Scientist: The target is a cupin domain-containing protein, with this sequence: MTDRVIKIESFDPAEFAEELAAAPANHDVGTRLWFTNDRIRVWEIRLQPGERAPFHAHTRNYFWTVVAGGTARHRTPDGSVTTSEYAVGDTKYTENSPANPALHDLENVGDAEIRFVTVELLDPAG

The starting minibinder is: SEVLRRLKAEREAAFAEAREKATEEQIRILRGLARDEIRAEGAEGDEEKSVRVSIRVIRAYLGAGP

Backbone model:
Amino acid sequence: MTDRVIKIESFDPAEFAEELAAAPANHDVGTRLWFTNDRIRVWEIRLQPGERAPFHAHTRNYFWTVVAGGTARHRTPDGSVTTSEYAVGDTKYTENSPANPALHDLENVGDAEIRFVTVELLDPAG
Amino acid sequence: SEVLRRLKAEREAAFAEAREKATEEQIRILRGLARDEIRAEGAEGDEEKSVRVSIRVIRAYLGAGP
């Protein structure tokens, strides 16, 4: 684990009912698509203080790395909210598939822009 | 009960995964985060609920990130 989780809390998923219902079809896992070919999709996630990426679905193996650090929260449909501090170079690889997706949002709760590069791996991992 | 036994095993497996991936200090923080959330949800007197909350917290820790 390269990021530092500083708080885990709960929220009421009913607050996001409509967005959560749409989330399985929302495959925008970044804020700007930089590159794609048959093997990968490369995204930027760039959030100003207070900005939020809505709930989206990760259906592919992917990794992210931090290019501008800060503090962000993410929510999952099970009612969890996680707050983490991110430092430049923090990197994590996660495995997903269309049959076993991960759904979450991302909110910048710090006082500076936060940026990630996210790379989706389009070959099925198996 | 059988449900509680399965949940306790699930919690221990999740925690073992966290220990493989985290520093000793991070694990201490995770234990505190789980205890804090159990208290916040009023689960101290409910063993099944406490175990379910712990599992959720550990999994949220493991899945943290964009």

The structures and outcomes are all computed predictions, with no measured affinities behind them.

How does the binder mutation I29N, in helix 2, compare with the start?

Colleague: It is predicted to stabilize the complex. Isoleucine only grazes target V5, whereas asparagine hydrogen bonds to the V5 backbone. An amide probably suits the exposed backbone of this strand better than a hydrocarbon does. This mutant becomes the running best.

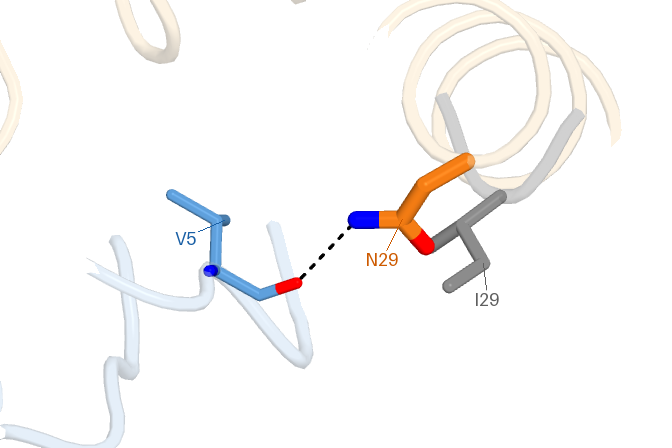
I29N beside target V5, with the old side chain gray, the new one orange and the target residue blue. Throughout, dashed lines are the polar contacts of just the one model drawn; a bond that most other predictions lack is treated as absent in the text.

Scientist: What does A9V do in helix 1?

Colleague: It is predicted to be neutral. Neither alanine nor valine keeps a lasting contact with the target here, so the extra hydrophobic surface seems to have nothing to bind. The binder keeps A9.

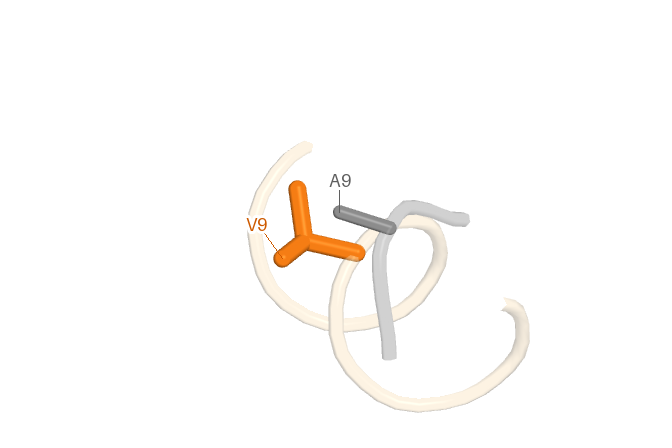
A9V, with no target residue near enough to draw.

Scientist: And Q26I, in helix 2?

Colleague: That is expected to hurt badly. The glutamine hydrogen bonds to the backbone of target M1, which an isoleucine side chain cannot do. Losing that bond is a plausible cause, but the mutant cannot be placed reliably on the target, so its contacts are unknown. Q26 stays.

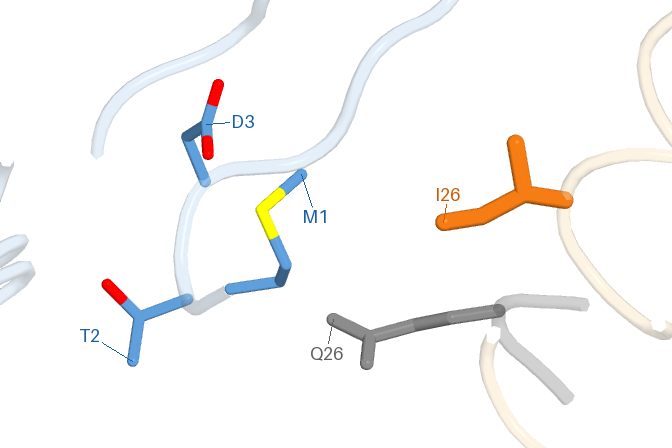
Q26I laid onto the earlier design's pose, with target M1, T2 and D3.

Scientist: What about P66A, at the tip of the binder's C-terminal loop?

Colleague: It is predicted to destabilize the complex. Proline nestles among target I45, W64, Y86, L106 and F116, while its backbone hydrogen bonds to target Y62. Alanine keeps that bond but no longer reaches I45 or Y86, probably leaving this hydrophobic pocket underfilled. New contacts from binder Y61 to target I8 and from the binder G65 backbone to target H74 apparently do not compensate, and P66 is retained.

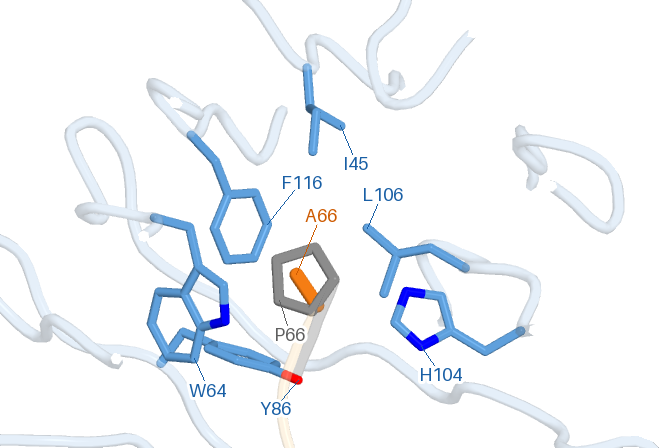
P66A among target I45, W64, Y86, H104, L106 and F116.

Scientist: How does A22L fare, in the loop before helix 2?

Colleague: The prediction is that it helps. Neither residue holds a steady contact with the target, so there is no direct explanation. Elsewhere, binder R56 now rests against target S80 and binder Y61 against target I8, which may reflect a small adjustment in how the helices sit. A22L joins I29N in the running best.

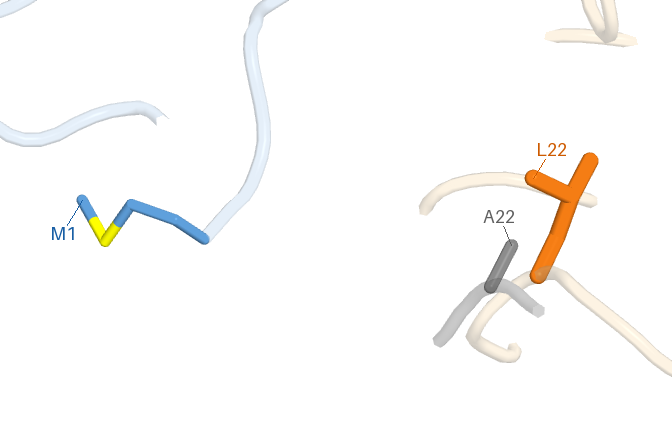
A22L with target M1.

Scientist: What happens with Y61V, in helix 3?

Colleague: It is predicted to be deleterious. The tyrosine spans target V5 and I8, while the shorter valine reaches only V5. Binder L33 and E37 also lose their packing against target K7 and E9, and binder R56 loses its hydrogen bond to target S80, though the binder G65 backbone gains one to target H74. The large ring may help seat both helices, and Y61 is kept.

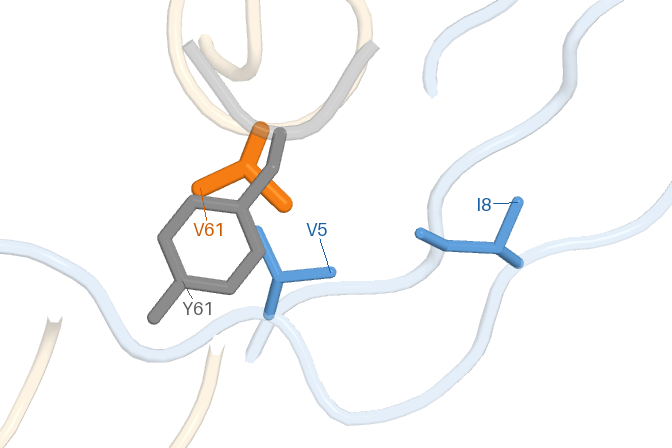
Y61V with target V5 and I8.

Scientist: And V57M, in the same helix?

Colleague: This mutant is expected to hurt. Both side chains lie against target I8, but with methionine the binder loses the L33 and E37 contacts with target K7 and E9, along with the R56 hydrogen bond to target S80. Its G65 backbone picks up a bond to target H74. The longer side chain may prop the helices away from the strand, so V57 remains.

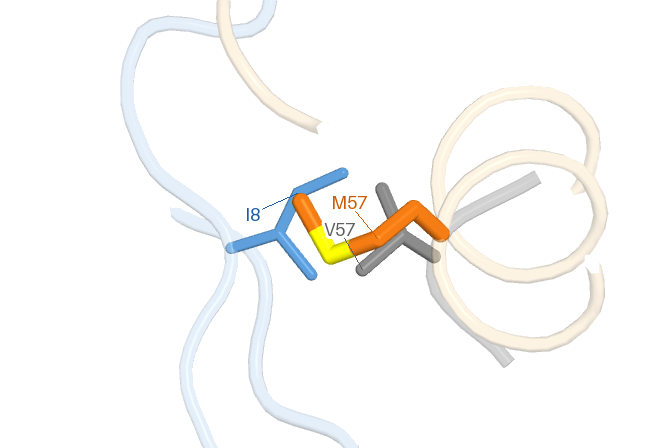
V57M next to target I8.

Scientist: What does G63E do at the end of helix 3?

Colleague: It is expected to make little difference. Glycine sits at the fringe of target H74 and K92. The glutamate mutant hydrogen bonds to H74, but through its backbone, so the added charge seems to find no useful partner. The running best is unchanged.

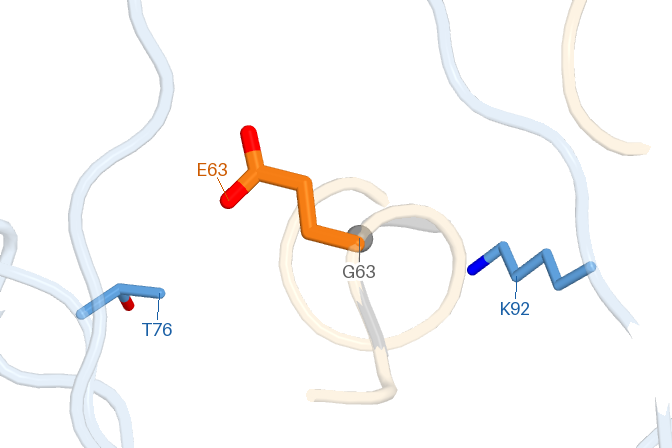
G63E with target T76 and K92.

Scientist: Back in helix 2, how about N29F?

Colleague: It is predicted to destabilize the complex severely. The hydrogen bond to the backbone of target V5 disappears, and the ring only brushes target V5 and I6. Since isoleucine also does worse than asparagine, this position appears to reward a polar partner for the backbone more than hydrophobic bulk. N29 stays.

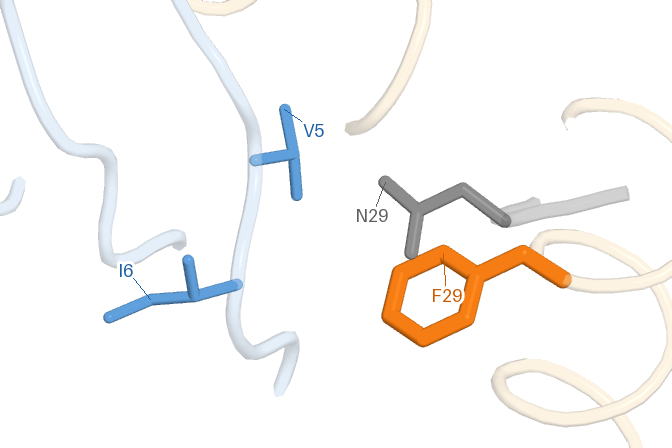
N29F beside target V5 and I6.

Scientist: And G63I?

Colleague: The predicted effect is neutral. Isoleucine makes only glancing contact with target H74, T76 and K92, little more than glycine does. With glycine, glutamate and isoleucine all faring alike, the side chain here probably matters little. The binder keeps G63.

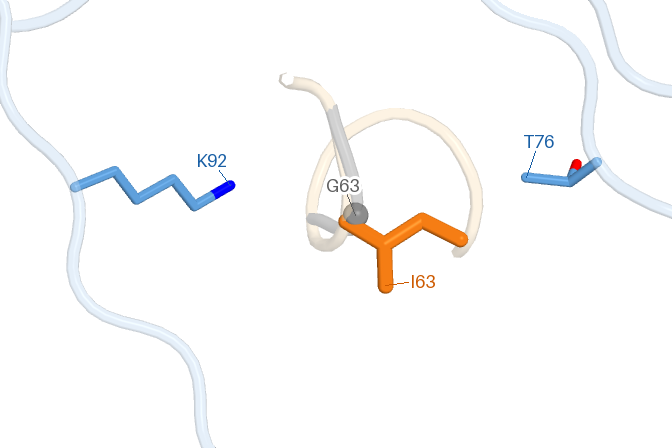
G63I with target T76 and K92.

Scientist: What comes of reversing a charge in helix 2 with E41R?

Colleague: That is predicted to be beneficial. Both glutamate and arginine only skim target S10, so direct contact does not explain it. Binder R56, however, gains a hydrogen bond to the backbone of target E9 while giving up its packing against target S80. The benefit may come from that rearrangement, or from a positive charge suiting the neighbourhood of the acidic E9. E41R is carried forward.

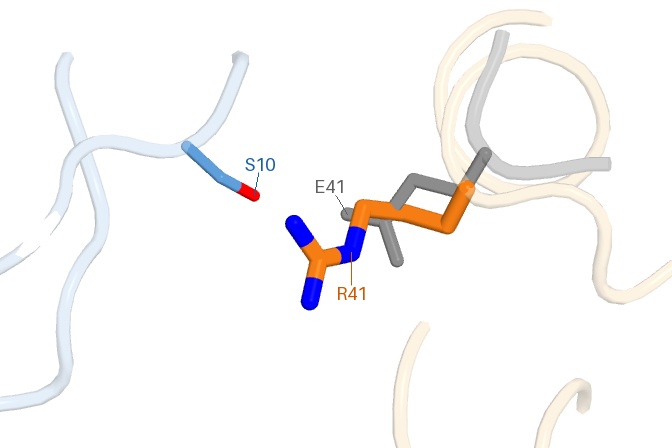
E41R near target S10.

Scientist: How does P66Y compare with that running best?

Colleague: It is expected to hurt a great deal. Tyrosine still contacts target I45, L106 and F116, adds H56, H104 and D105, and hydrogen bonds to H56. But it gives up proline's packing against target W64 and Y86, and its backbone bonds to those residues instead of target Y62. Binder R56 and L62 also lose their hydrogen bonds to target S80 and K92. Taken with alanine, this suggests a pocket that fits proline and takes a larger ring only by displacing the tail. P66 stays.

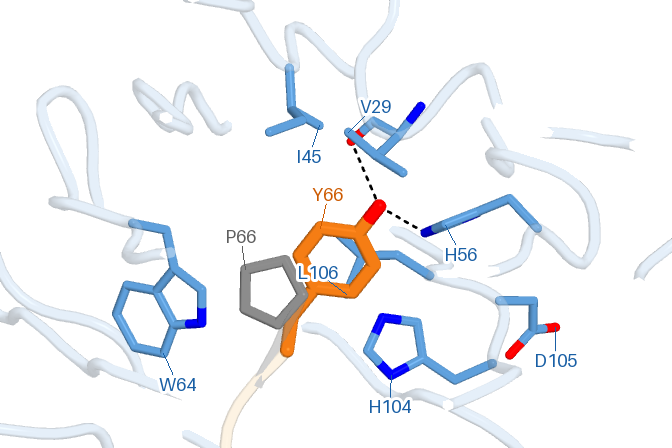
P66Y among target V29, I45, H56, W64, H104, D105 and L106.

Scientist: What about A64S, in the same loop?

Colleague: It is predicted to stabilize the complex. Alanine bonds to target K92 only through its backbone. Serine preserves that bond, and its hydroxyl adds hydrogen bonds to target D3 and K92. A small polar group probably suits these charged neighbours without crowding them. A64S enters the running best.

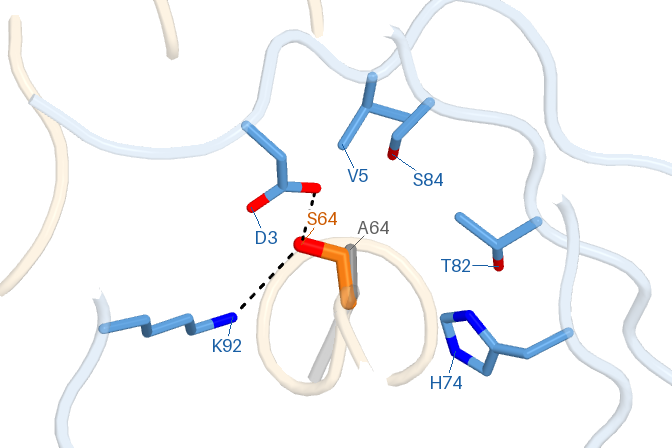
A64S with target D3, V5, H74, T82, S84 and K92.

Scientist: And V57L, in helix 3?

Colleague: The prediction is strongly deleterious. Leucine touches target I8 as valine does, yet binder L33 and E37 lose their hold on target K7 and E9, just as with methionine. A new bond from the binder G63 backbone to target H74 does not rescue it. Even one extra carbon, with different branching, seems to fit poorly here, so V57 is kept.

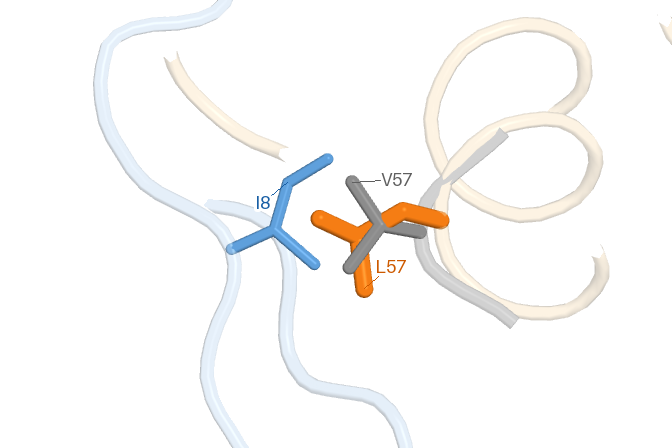
V57L next to target I8.

Scientist: What does L33R do in helix 2?

Colleague: It is predicted to destabilize the complex greatly. Leucine lies across target V5, K7 and I8, while arginine only grazes target T2 and D3, and the whole binder shifts. Binder N29 and R56 lose their bonds to the backbone of target V5 and E9, and binder E37 leaves E9. The shifted pose has new contacts, including a salt bridge from binder R59 to target D78, but these apparently cannot replace a hydrophobic anchor on the strand. L33 remains.

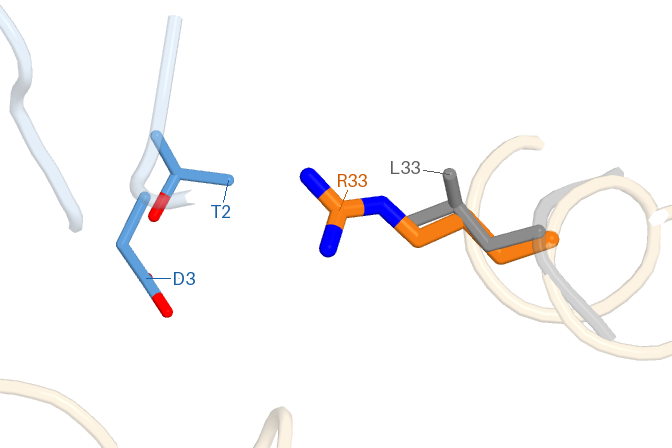
L33R with target T2 and D3, the old binder laid onto the new pose.

Scientist: How does A60L fare in helix 3?

Colleague: This one is expected to hurt substantially. Leucine keeps alanine's contact with target I8 and extends to target S80 and T82, and the binder Y61 backbone gains a bond to target K92. Meanwhile binder L33 and E37 come away from target K7 and E9, and binder R56 loses its bond to the E9 backbone. The added bulk probably acts as a wedge, gaining local contact at its neighbours' expense. A60 is retained.

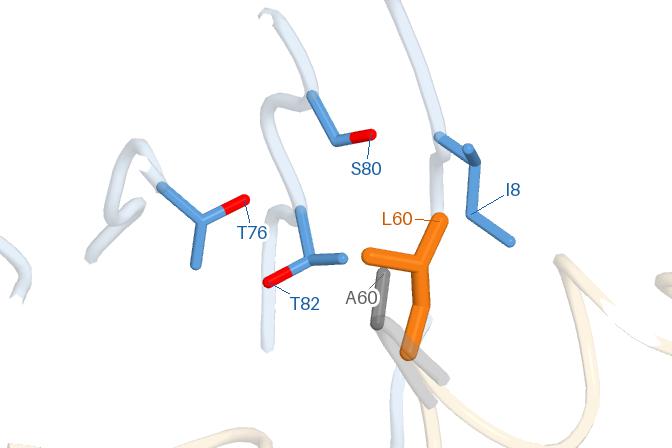
A60L with target I8, T76, S80 and T82.

Scientist: And V57F?

Colleague: It is predicted to be highly deleterious. The ring still meets target I8, but binder L33 and E37 again lose target K7 and E9, and binder R56 no longer rests on target D78. Methionine, leucine and phenylalanine all disturb the same helix 2 contacts, suggesting that the space beside I8 is about the size of valine. V57 stays.

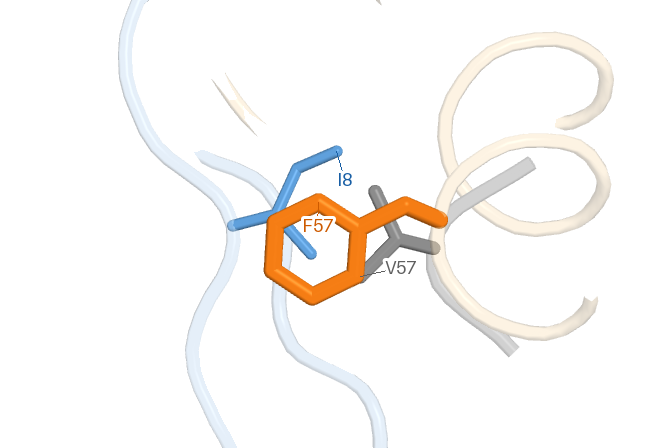
V57F next to target I8.

Scientist: Which design is best overall?

Colleague: The mutant A22L+I29N+E41R+A64S, which is predicted to form a far more stable complex than the start, with a confidently modelled interface. Its sequence is: SEVLRRLKAEREAAFAEAREKLTEEQIRNLRGLARDEIRARGAEGDEEKSVRVSIRVIRAYLGSGP

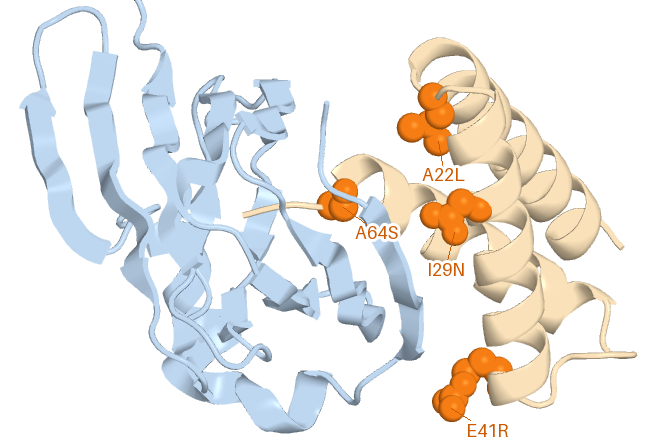
The whole final complex, with the target pale blue, the binder pale orange and the side chains that differ from the start as orange spheres.

Scientist: So what does this target want from a binder?

Colleague: The predictions favor a closely fitted hydrophobic patch around target V5 and I8. On the binder, that means leucine at 33, a large ring such as tyrosine at 61, and the compact V57 and A60. Proline at 66 supplies a second anchor in the pocket lined by target I45, W64, Y86, L106 and F116.

Around those anchors, they favor polar side chains with specific partners. Binder Q26 and N29 offer amides to the backbone of target M1 and V5, binder R56 links target E9 and S80, and binder S64 offers a hydroxyl to target D3 and K92. Binder L22 and R41 are also favored, for less certain reasons, although R41 does hydrogen bond to target S10 in the final model. Binder positions 9 and 63 appear indifferent to the mutations tried.

The changes to avoid in the binder are hydrophobic replacements at 26 or 29, arginine at 33, extra bulk at 57 or 60, a short side chain at 61, and a smaller or much larger one at 66. In these predictions, a side chain that touches more of the target can still be a poor trade when it unseats its neighbours.